Scientist: What surface does this antibody Fv cover on its target, the core-binding domain of tyrosine recombinase XerC from Lactobacillus delbrueckii subsp. bulgaricus?

The target: MTLEEQFLSYLKNERSYSPKTVLAYQKDLAAAKKFWQENGGFPGWDQISRRDLEIYLLATGQKLASSTLSRKLSSLKSFYRFLT

The starting binder: VH: EVQLVESGGGLVQPGGSLRLSCAASGFTVKDSYMNWVRQAPGKGLEWVGEIYLFPLKPTTHYAESVKGRFTISRDDSKNSLYLQMNSLKTEDTAVYYCARANEAKVADPAWGKLPDPWGQGTTVTVSS VL: DIVMTQTPLSLSVTPGQPASISCKSSQSLLNLLGDNDLNWVLQKPGQSPQRLIYEASNRVSGVPDRFSGSGSGTDFTLKISRVEAEDVGVYYCMQSLIGRTFGQGTKLEIK

Folding the sequences together gives this model.
Amino acid sequence: MTLEEQFLSYLKNERSYSPKTVLAYQKDLAAAKKFWQENGGFPGWDQISRRDLEIYLLATGQKLASSTLSRKLSSLKSFYRFLT
Amino acid sequence: EVQLVESGGGLVQPGGSLRLSCAASGFTVKDSYMNWVRQAPGKGLEWVGEIYLFPLKPTTHYAESVKGRFTISRDDSKNSLYLQMNSLKTEDTAVYYCARANEAKVADPAWGKLPDPWGQGTTVTVSS
Amino acid sequence: DIVMTQTPLSLSVTPGQPASISCKSSQSLLNLLGDNDLNWVLQKPGQSPQRLIYEASNRVSGVPDRFSGSGSGTDFTLKISRVEAEDVGVYYCMQSLIGRTFGQGTKLEIK
Repeated sequence: MTLEEQFLSYLKNERSYSPKTVLAYQKDLAAAKKFWQENGGFPGWDQISRRDLEIYLLATGQKLASSTLSRKLSSLKSFYRFLT
Repeated sequence: EVQLVESGGGLVQPGGSLRLSCAASGFTVKDSYMNWVRQAPGKGLEWVGEIYLFPLKPTTHYAESVKGRFTISRDDSKNSLYLQMNSLKTEDTAVYYCARANEAKVADPAWGKLPDPWGQGTTVTVSS
Repeated sequence: DIVMTQTPLSLSVTPGQPASISCKSSQSLLNLLGDNDLNWVLQKPGQSPQRLIYEASNRVSGVPDRFSGSGSGTDFTLKISRVEAEDVGVYYCMQSLIGRTFGQGTKLEIK
């Protein structure tokens, strides 16, 4: 299982998150990964620097409402908390 | 032991070119945020530029004062960083330092607490 | 470009006394992760620069606890609770939000 799959399973089964919330987090992780794949390659979640994350958030935040950006930050923070 | 050693400084006339080298040991330059910083005689520190992977693509940025004239590169086989300086001006007279910026990984923030290693500097003098 | 302004530019301190250095940025240094991209760097006489503080208030490993950083947004302060002879040098604030920019430096001398 990928790290994403493990995390989403954790949210669903251990934290009892709604299907809507799990899907939103899945889409947030996929969008971040896709951004890095298209902008120099994806090195794995454990190799993403804080600067890589900041650049993603700046780039995606230019196109999004502040509430959507806040949710993307929350899902990424939750994911990295799970990884550690 | 982490070390950075700059070399290649010297005297050059305005309009000339010079290439600085920074040899690293104890860590891998390829995987690091590397910077050039300079200090004119009797003056403060001035950032020159950086090279890093974003996330896997070599990416450079430069201070406006050197953009278009200076180029940062690296040679991964020699674990070395370079600064190519063209169209040199008297204002470029300085001690040039290479340094590693310790950037935290999201999964491992402890890396950001480590001391940033700096080289001893190499002197460039641009004078007629 | 983000302009960094330090005060004072020179500071003469009796050993054992506190010192305080102010740094003001032309725009907020608070990044989207909720951290301030403000660093404090010391250059001791005849030495290469060394980073003391990152993210406004966090000490780099090995930096004595008499050094403390505070502030957020545009206003930041470095304090030395008891100045020692080894603390002499030039102190710079440095933003790392957009590229990097140093303040003018504050020269600390022992009185």

Colleague: It covers a helical face bearing R50, R51 and D52, and a neighbouring loop around G40. The heavy CDRs meet both regions, while light-chain carboxylates pair with R50. All structures and binding effects here are computed predictions, not measurements. Numbering is sequential along each chain; binder residues are marked heavy or light, and unmarked ones are the target's.

Scientist: Does light S96D, in CDR-L3, bind less or more avidly than the start?

Colleague: Less avidly, by prediction, so it is dropped. Serine and aspartate both only graze R51. Heavy E50 gains a salt bridge to R51, but heavy Y33 loses its hydrogen bond there and heavy Y52 its packing, so the added charge may unsettle that arrangement.

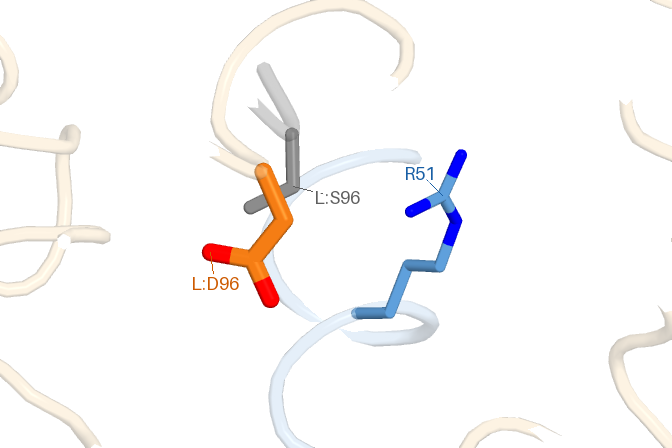
Light S96D beside target R51, with the old side chain gray, the new one orange and target residues blue. These views use one predicted model apiece and draw its polar contacts as dashes; the description keeps to bonds found in a majority of the models.

Scientist: Do heavy D31S and heavy Y52R together strengthen or weaken the complex?

Colleague: They strengthen it in the model, giving the current lead. In CDR-H2, tyrosine rests against R51, whereas arginine hydrogen-bonds to S49 and pairs with the negatively charged D52. Heavy position 31, in CDR-H1, makes no lasting contact either way, but this step cannot divide the credit.

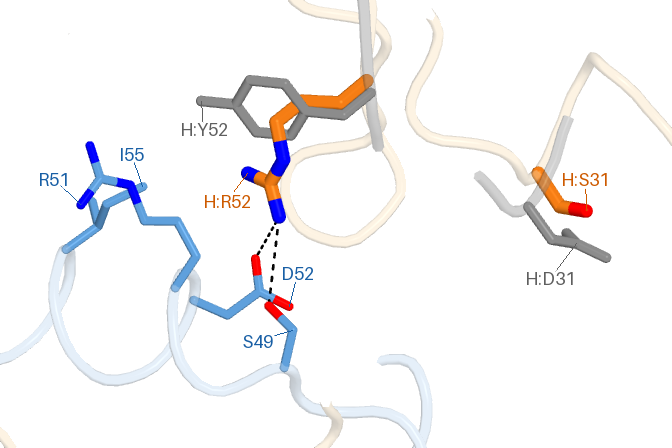
Heavy Y52R and heavy D31S, with target S49, R51, D52 and I55.

Scientist: What follows from reverting only the arginine, heavy R52Y?

Colleague: Decline, as predicted. Tyrosine returns to R51 and gives up the S49 and D52 bonds. Heavy S31 is still present, so the arginine itself matters in this background, and it stays.

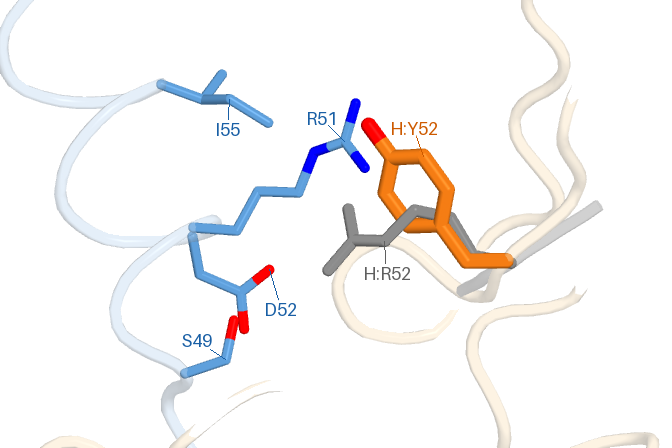
Heavy R52Y, with target S49, R51, D52 and I55.

Scientist: How would heavy V106L, in CDR-H3, change the interaction?

Colleague: It is predicted to strengthen it, and is carried forward. Both residues make a backbone hydrogen bond with I48 and nestle among I48, S49, R50, L53 and Y80. The larger leucine may fill this partly hydrophobic site better. The gain comes although heavy R52 loses its salt bridge.

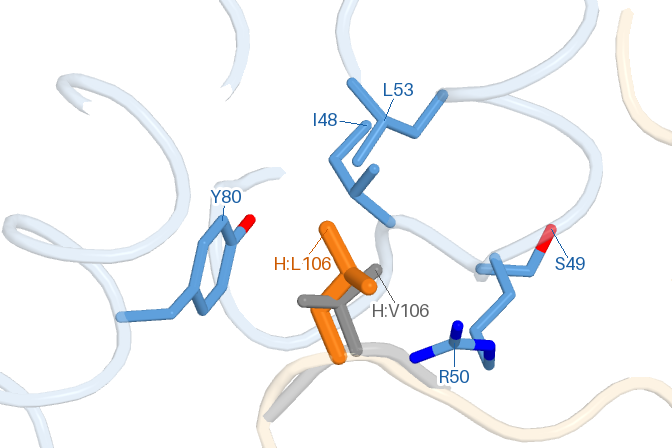
Heavy V106L among target I48, S49, R50, L53 and Y80.

Scientist: Suppose I'm ordering light N31H, in CDR-L1. Does it bind better or worse than the current lead?

Colleague: Worse; predicted binding drops, so asparagine stays. It lies against E54, whereas histidine moves onto R50 and hydrogen-bonds to its backbone. Light L32 loses L58 and heavy K105 loses a hydrogen bond to Q47, so the rearrangement may cost more than it gains.

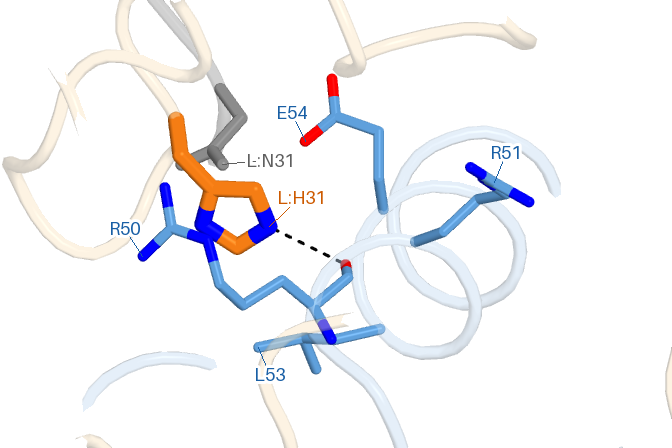
Light N31H near target R50 and E54, with the old binder laid onto the new pose.

Scientist: What would you expect from heavy F54Y, heavy L106V, heavy A107F and light L32F together?

Colleague: Expect far weaker binding; none is kept. Beforehand, heavy F54 touches W36, G40, P43 and D52, heavy L106 and heavy A107 share Y80, and light L32 meets L57 and L58. Afterwards the binder cannot be placed reliably. Three larger side chains might crowd the interface, but no single substitution can be blamed.

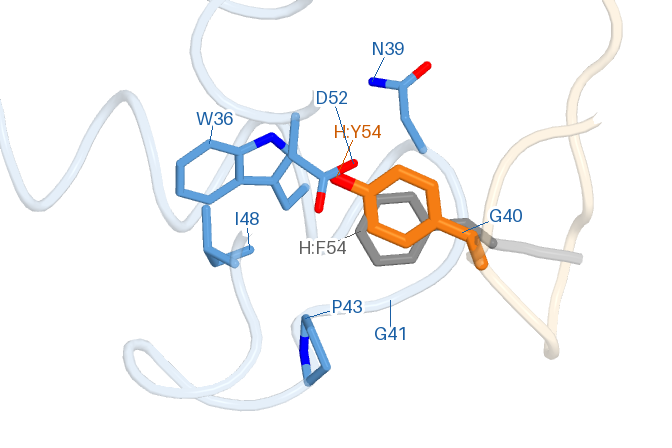
Heavy F54Y, with target W36, G40, P43 and D52.

Scientist: Does heavy A101I with light N31T bind less or more avidly?

Colleague: Less avidly in the model, so the current lead stands. Threonine touches E54 just as asparagine does, and heavy position 101, in CDR-H3, has no stable contact before or after. Heavy Y33 slips off R51 while heavy R52 regains its salt bridge, leaving no clear explanation.

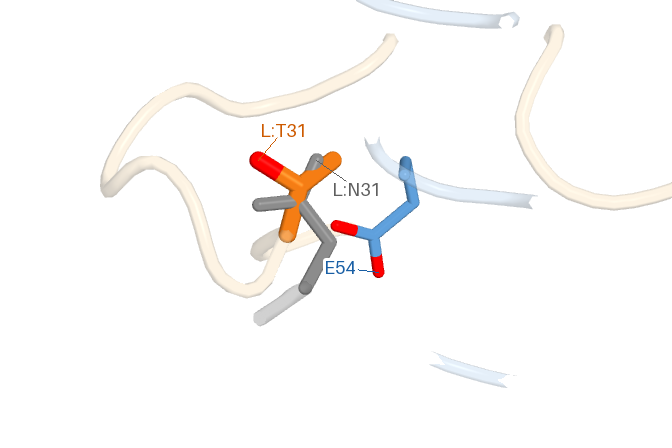
Light N31T beside target E54.

Scientist: Do heavy A110E and light D35K strengthen or weaken the complex?

Colleague: Neither, by prediction, and they are not adopted. In CDR-L1, lysine replaces a salt bridge to R50 with a nearby like charge, which would normally be unfavorable. Heavy position 110 makes no steady contact. New CDR-H2 contacts with G41, P43 and D52 may compensate.

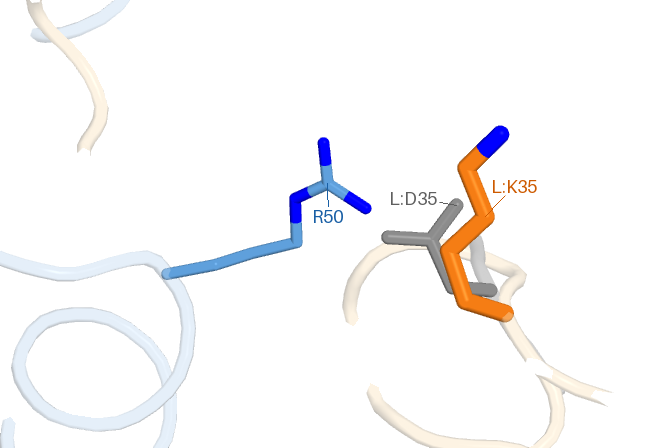
Light D35K beside target R50.

Scientist: Give me a verdict on heavy V29F, heavy A101I, heavy W111T and light N31T combined.

Colleague: Improvement, in the prediction, and all four enter the current lead. Light T31 keeps the E54 contact, and none of the three heavy positions steadily touches the target. D52 regains heavy R52 and loses heavy F54. Since heavy A101I and light N31T fare worse as a pair, adding heavy V29F in CDR-H1 and heavy W111T in CDR-H3 makes the difference. One or both may act through loop shape.

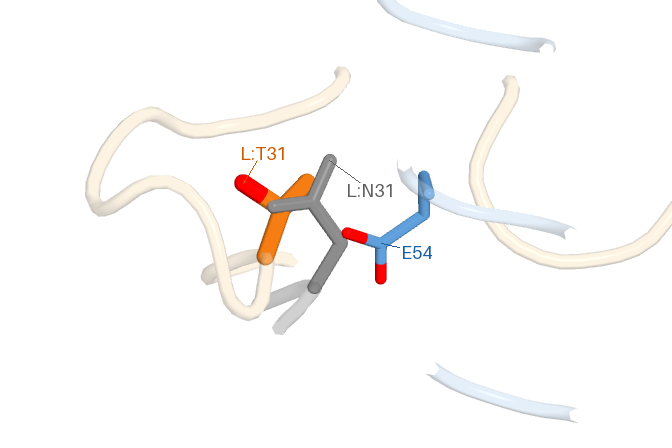
Light N31T, with target E54.

Scientist: How would light L33D change the interaction?

Colleague: It likely wouldn't, according to the model, so leucine stays. This CDR-L1 residue leans on R50 and L53. Aspartate instead forms a salt bridge with R50, touches L73 and K77, and makes a backbone hydrogen bond to K77. Polar bonds seem to replace hydrophobic packing about evenly.

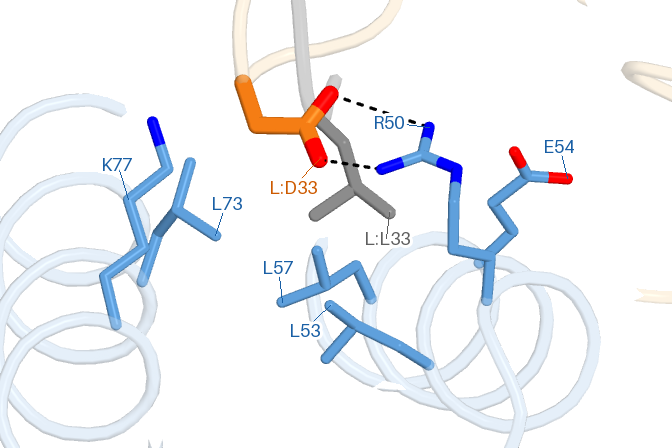
Light L33D, with target R50, L53, L73 and K77.

Scientist: If I order heavy P55G, in CDR-H2, do I get better or worse binding?

Colleague: Slightly better predicted binding, and it joins the current lead. Proline simply rests on G40, while glycine makes a backbone hydrogen bond with it. Heavy R52 also reaches the backbones of N39 and G41. Glycine's flexibility and free amide hydrogen may help the two loops fit together.

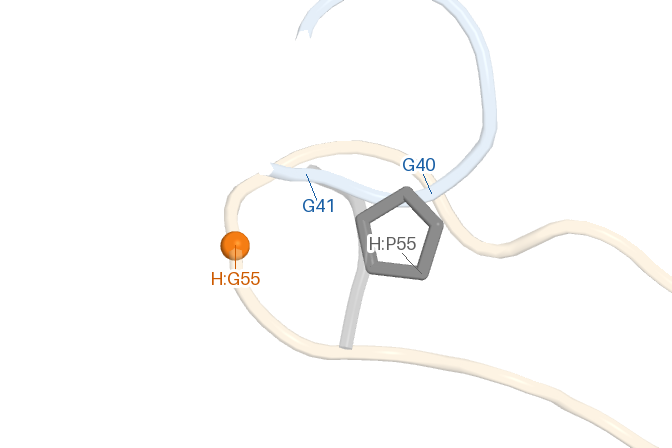
Heavy P55G near target G40 and G41, with the old binder laid onto the new pose.

Scientist: What should I expect from heavy F54H?

Colleague: Expect slightly weaker binding, so phenylalanine remains. It covers G41 and P43 and bonds to G40 through its backbone, whereas the more polar histidine only brushes G40 and G41. Heavy R52 also loses its bonds to N39, G41 and D52, though these losses need not be the cause.

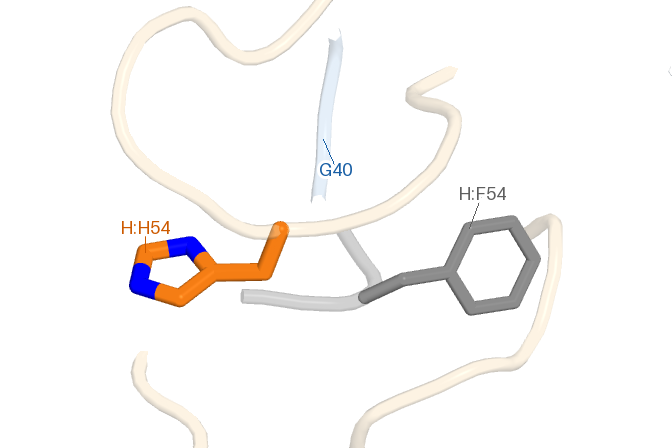
Heavy F54H near target G40, with the old binder laid onto the new pose.

Scientist: On the current lead, does heavy R52Y bind less or more avidly?

Colleague: About equally avidly, as computed, and arginine is retained. Tyrosine again settles against R51, giving up the bonds to N39, G41 and D52. Heavy F54 picks up F35 and W36, which may offset that. The arginine's earlier advantage apparently depends on the surrounding sequence.

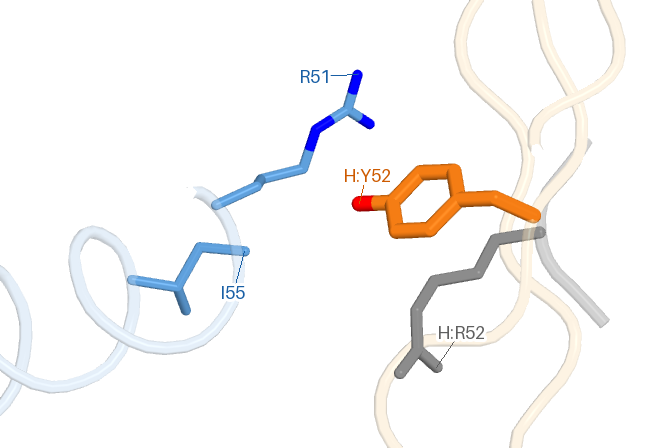
Heavy R52Y near target R51 and I55, with the old binder laid onto the new pose.

Scientist: Does heavy L106V alone strengthen or weaken the complex?

Colleague: It does neither in the model, and leucine stays. Valine keeps the I48 backbone bond and the same neighbours. Leucine's earlier edge does not show in this background, and the contacts do not say why.

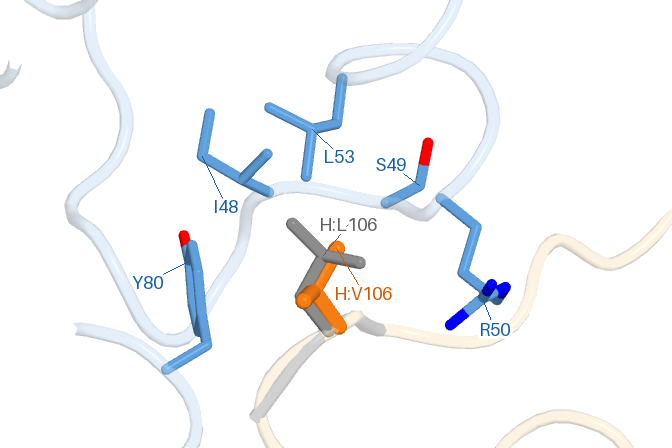
Heavy L106V among target I48, S49, R50, L53 and Y80.

Scientist: What is the binding consequence of heavy F54G?

Colleague: None, by prediction, so the current lead is unchanged. Glycine hardly reaches G40 and loses the ring's contacts with G41 and P43, although heavy L53 takes over at P43. Heavy R52 loses the same bonds as in the histidine variant, so neither those losses nor the missing phenyl ring explains that variant's small decline.

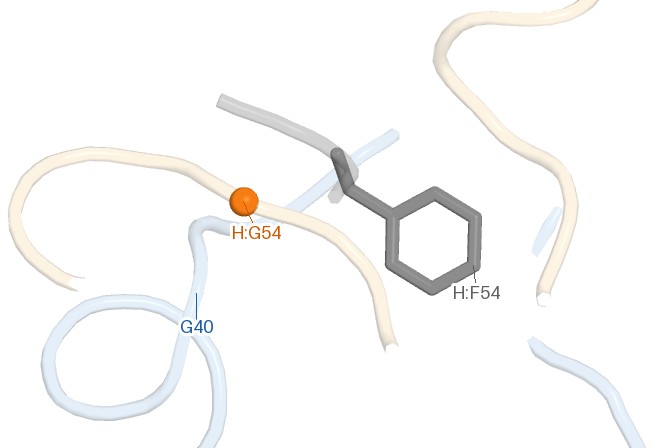
Heavy F54G near target G40, with the old binder laid onto the new pose.

Scientist: How would heavy K57Q with light L97M change the interaction?

Colleague: The model suggests it wouldn't, and neither is kept. In CDR-H2, glutamine preserves lysine's bond to G40, which uses only backbone atoms. In CDR-L3, leucine skims E54 and L58 and methionine makes no steady contact, so there seems little to lose.

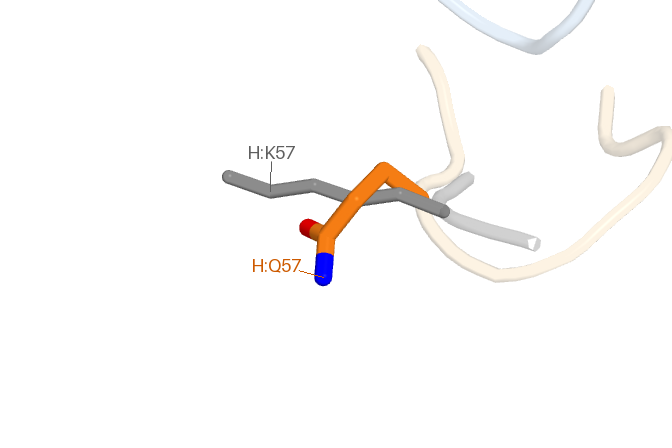
Heavy K57Q, with no target residue close enough to be drawn.

Scientist: I'm weighing an order for heavy R52K. Better or worse?

Colleague: Neither; predicted binding is about the same, and arginine stays. Lysine keeps the salt bridge to D52 without the bonds to the N39 and G41 backbones, suggesting that those are dispensable here.

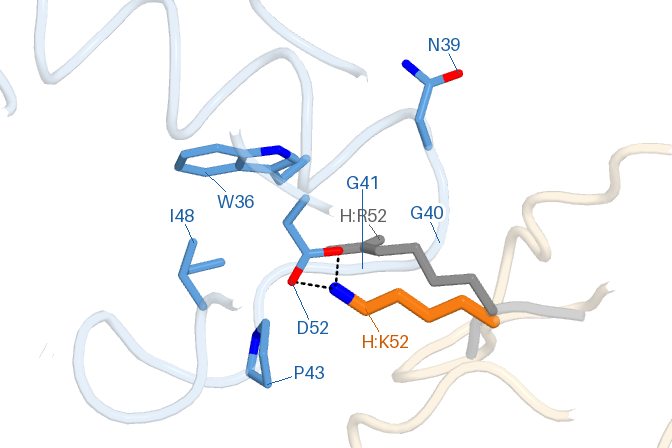
Heavy R52K, with target N39, G41 and D52.

Scientist: Which design is best overall?

Colleague: The one carrying heavy V29F, D31S, Y52R, P55G, A101I, V106L and W111T, plus light N31T. It is predicted to bind far better than the start, with a confidently modelled interface.

Its sequence: VH: EVQLVESGGGLVQPGGSLRLSCAASGFTFKSSYMNWVRQAPGKGLEWVGEIRLFGLKPTTHYAESVKGRFTISRDDSKNSLYLQMNSLKTEDTAVYYCARINEAKLADPATGKLPDPWGQGTTVTVSS VL: DIVMTQTPLSLSVTPGQPASISCKSSQSLLTLLGDNDLNWVLQKPGQSPQRLIYEASNRVSGVPDRFSGSGSGTDFTLKISRVEAEDVGVYYCMQSLIGRTFGQGTKLEIK

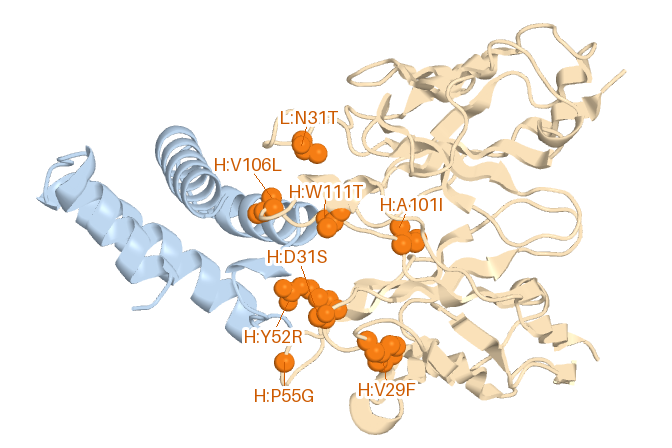
The whole final complex, with the target pale blue, the binder pale orange and side chains that differ from the start as orange spheres.

Scientist: So what does this target want from a binder?

Colleague: The predictions favor backbone pairing in two places. In CDR-H3, heavy A104 and heavy L106 bond to R50 and I48, with an aliphatic side chain at heavy 106 against L53 and Y80; leucine matches or beats valine. CDR-H2 pairs with the G40 loop, slightly preferring glycine to proline at heavy 55 and accepting lysine or glutamine at heavy 57.

They also favor arginine at heavy 52, facing D52, although lysine and tyrosine do about as well in the final background. Carboxylates meet the target's arginines, heavy E50 at R51 and light D35 and light E55 at R50, but another at light 33 adds nothing. Positions without direct contact count too, as heavy V29F and heavy W111T jointly show.

The predictions argue against aspartate at light 96, histidine at light 31 and, mildly, histidine at heavy 54. They also disfavor heavy A101I with light N31T unaccompanied, and above all the combination that enlarges heavy 54, heavy 107 and light 32 while shrinking heavy 106.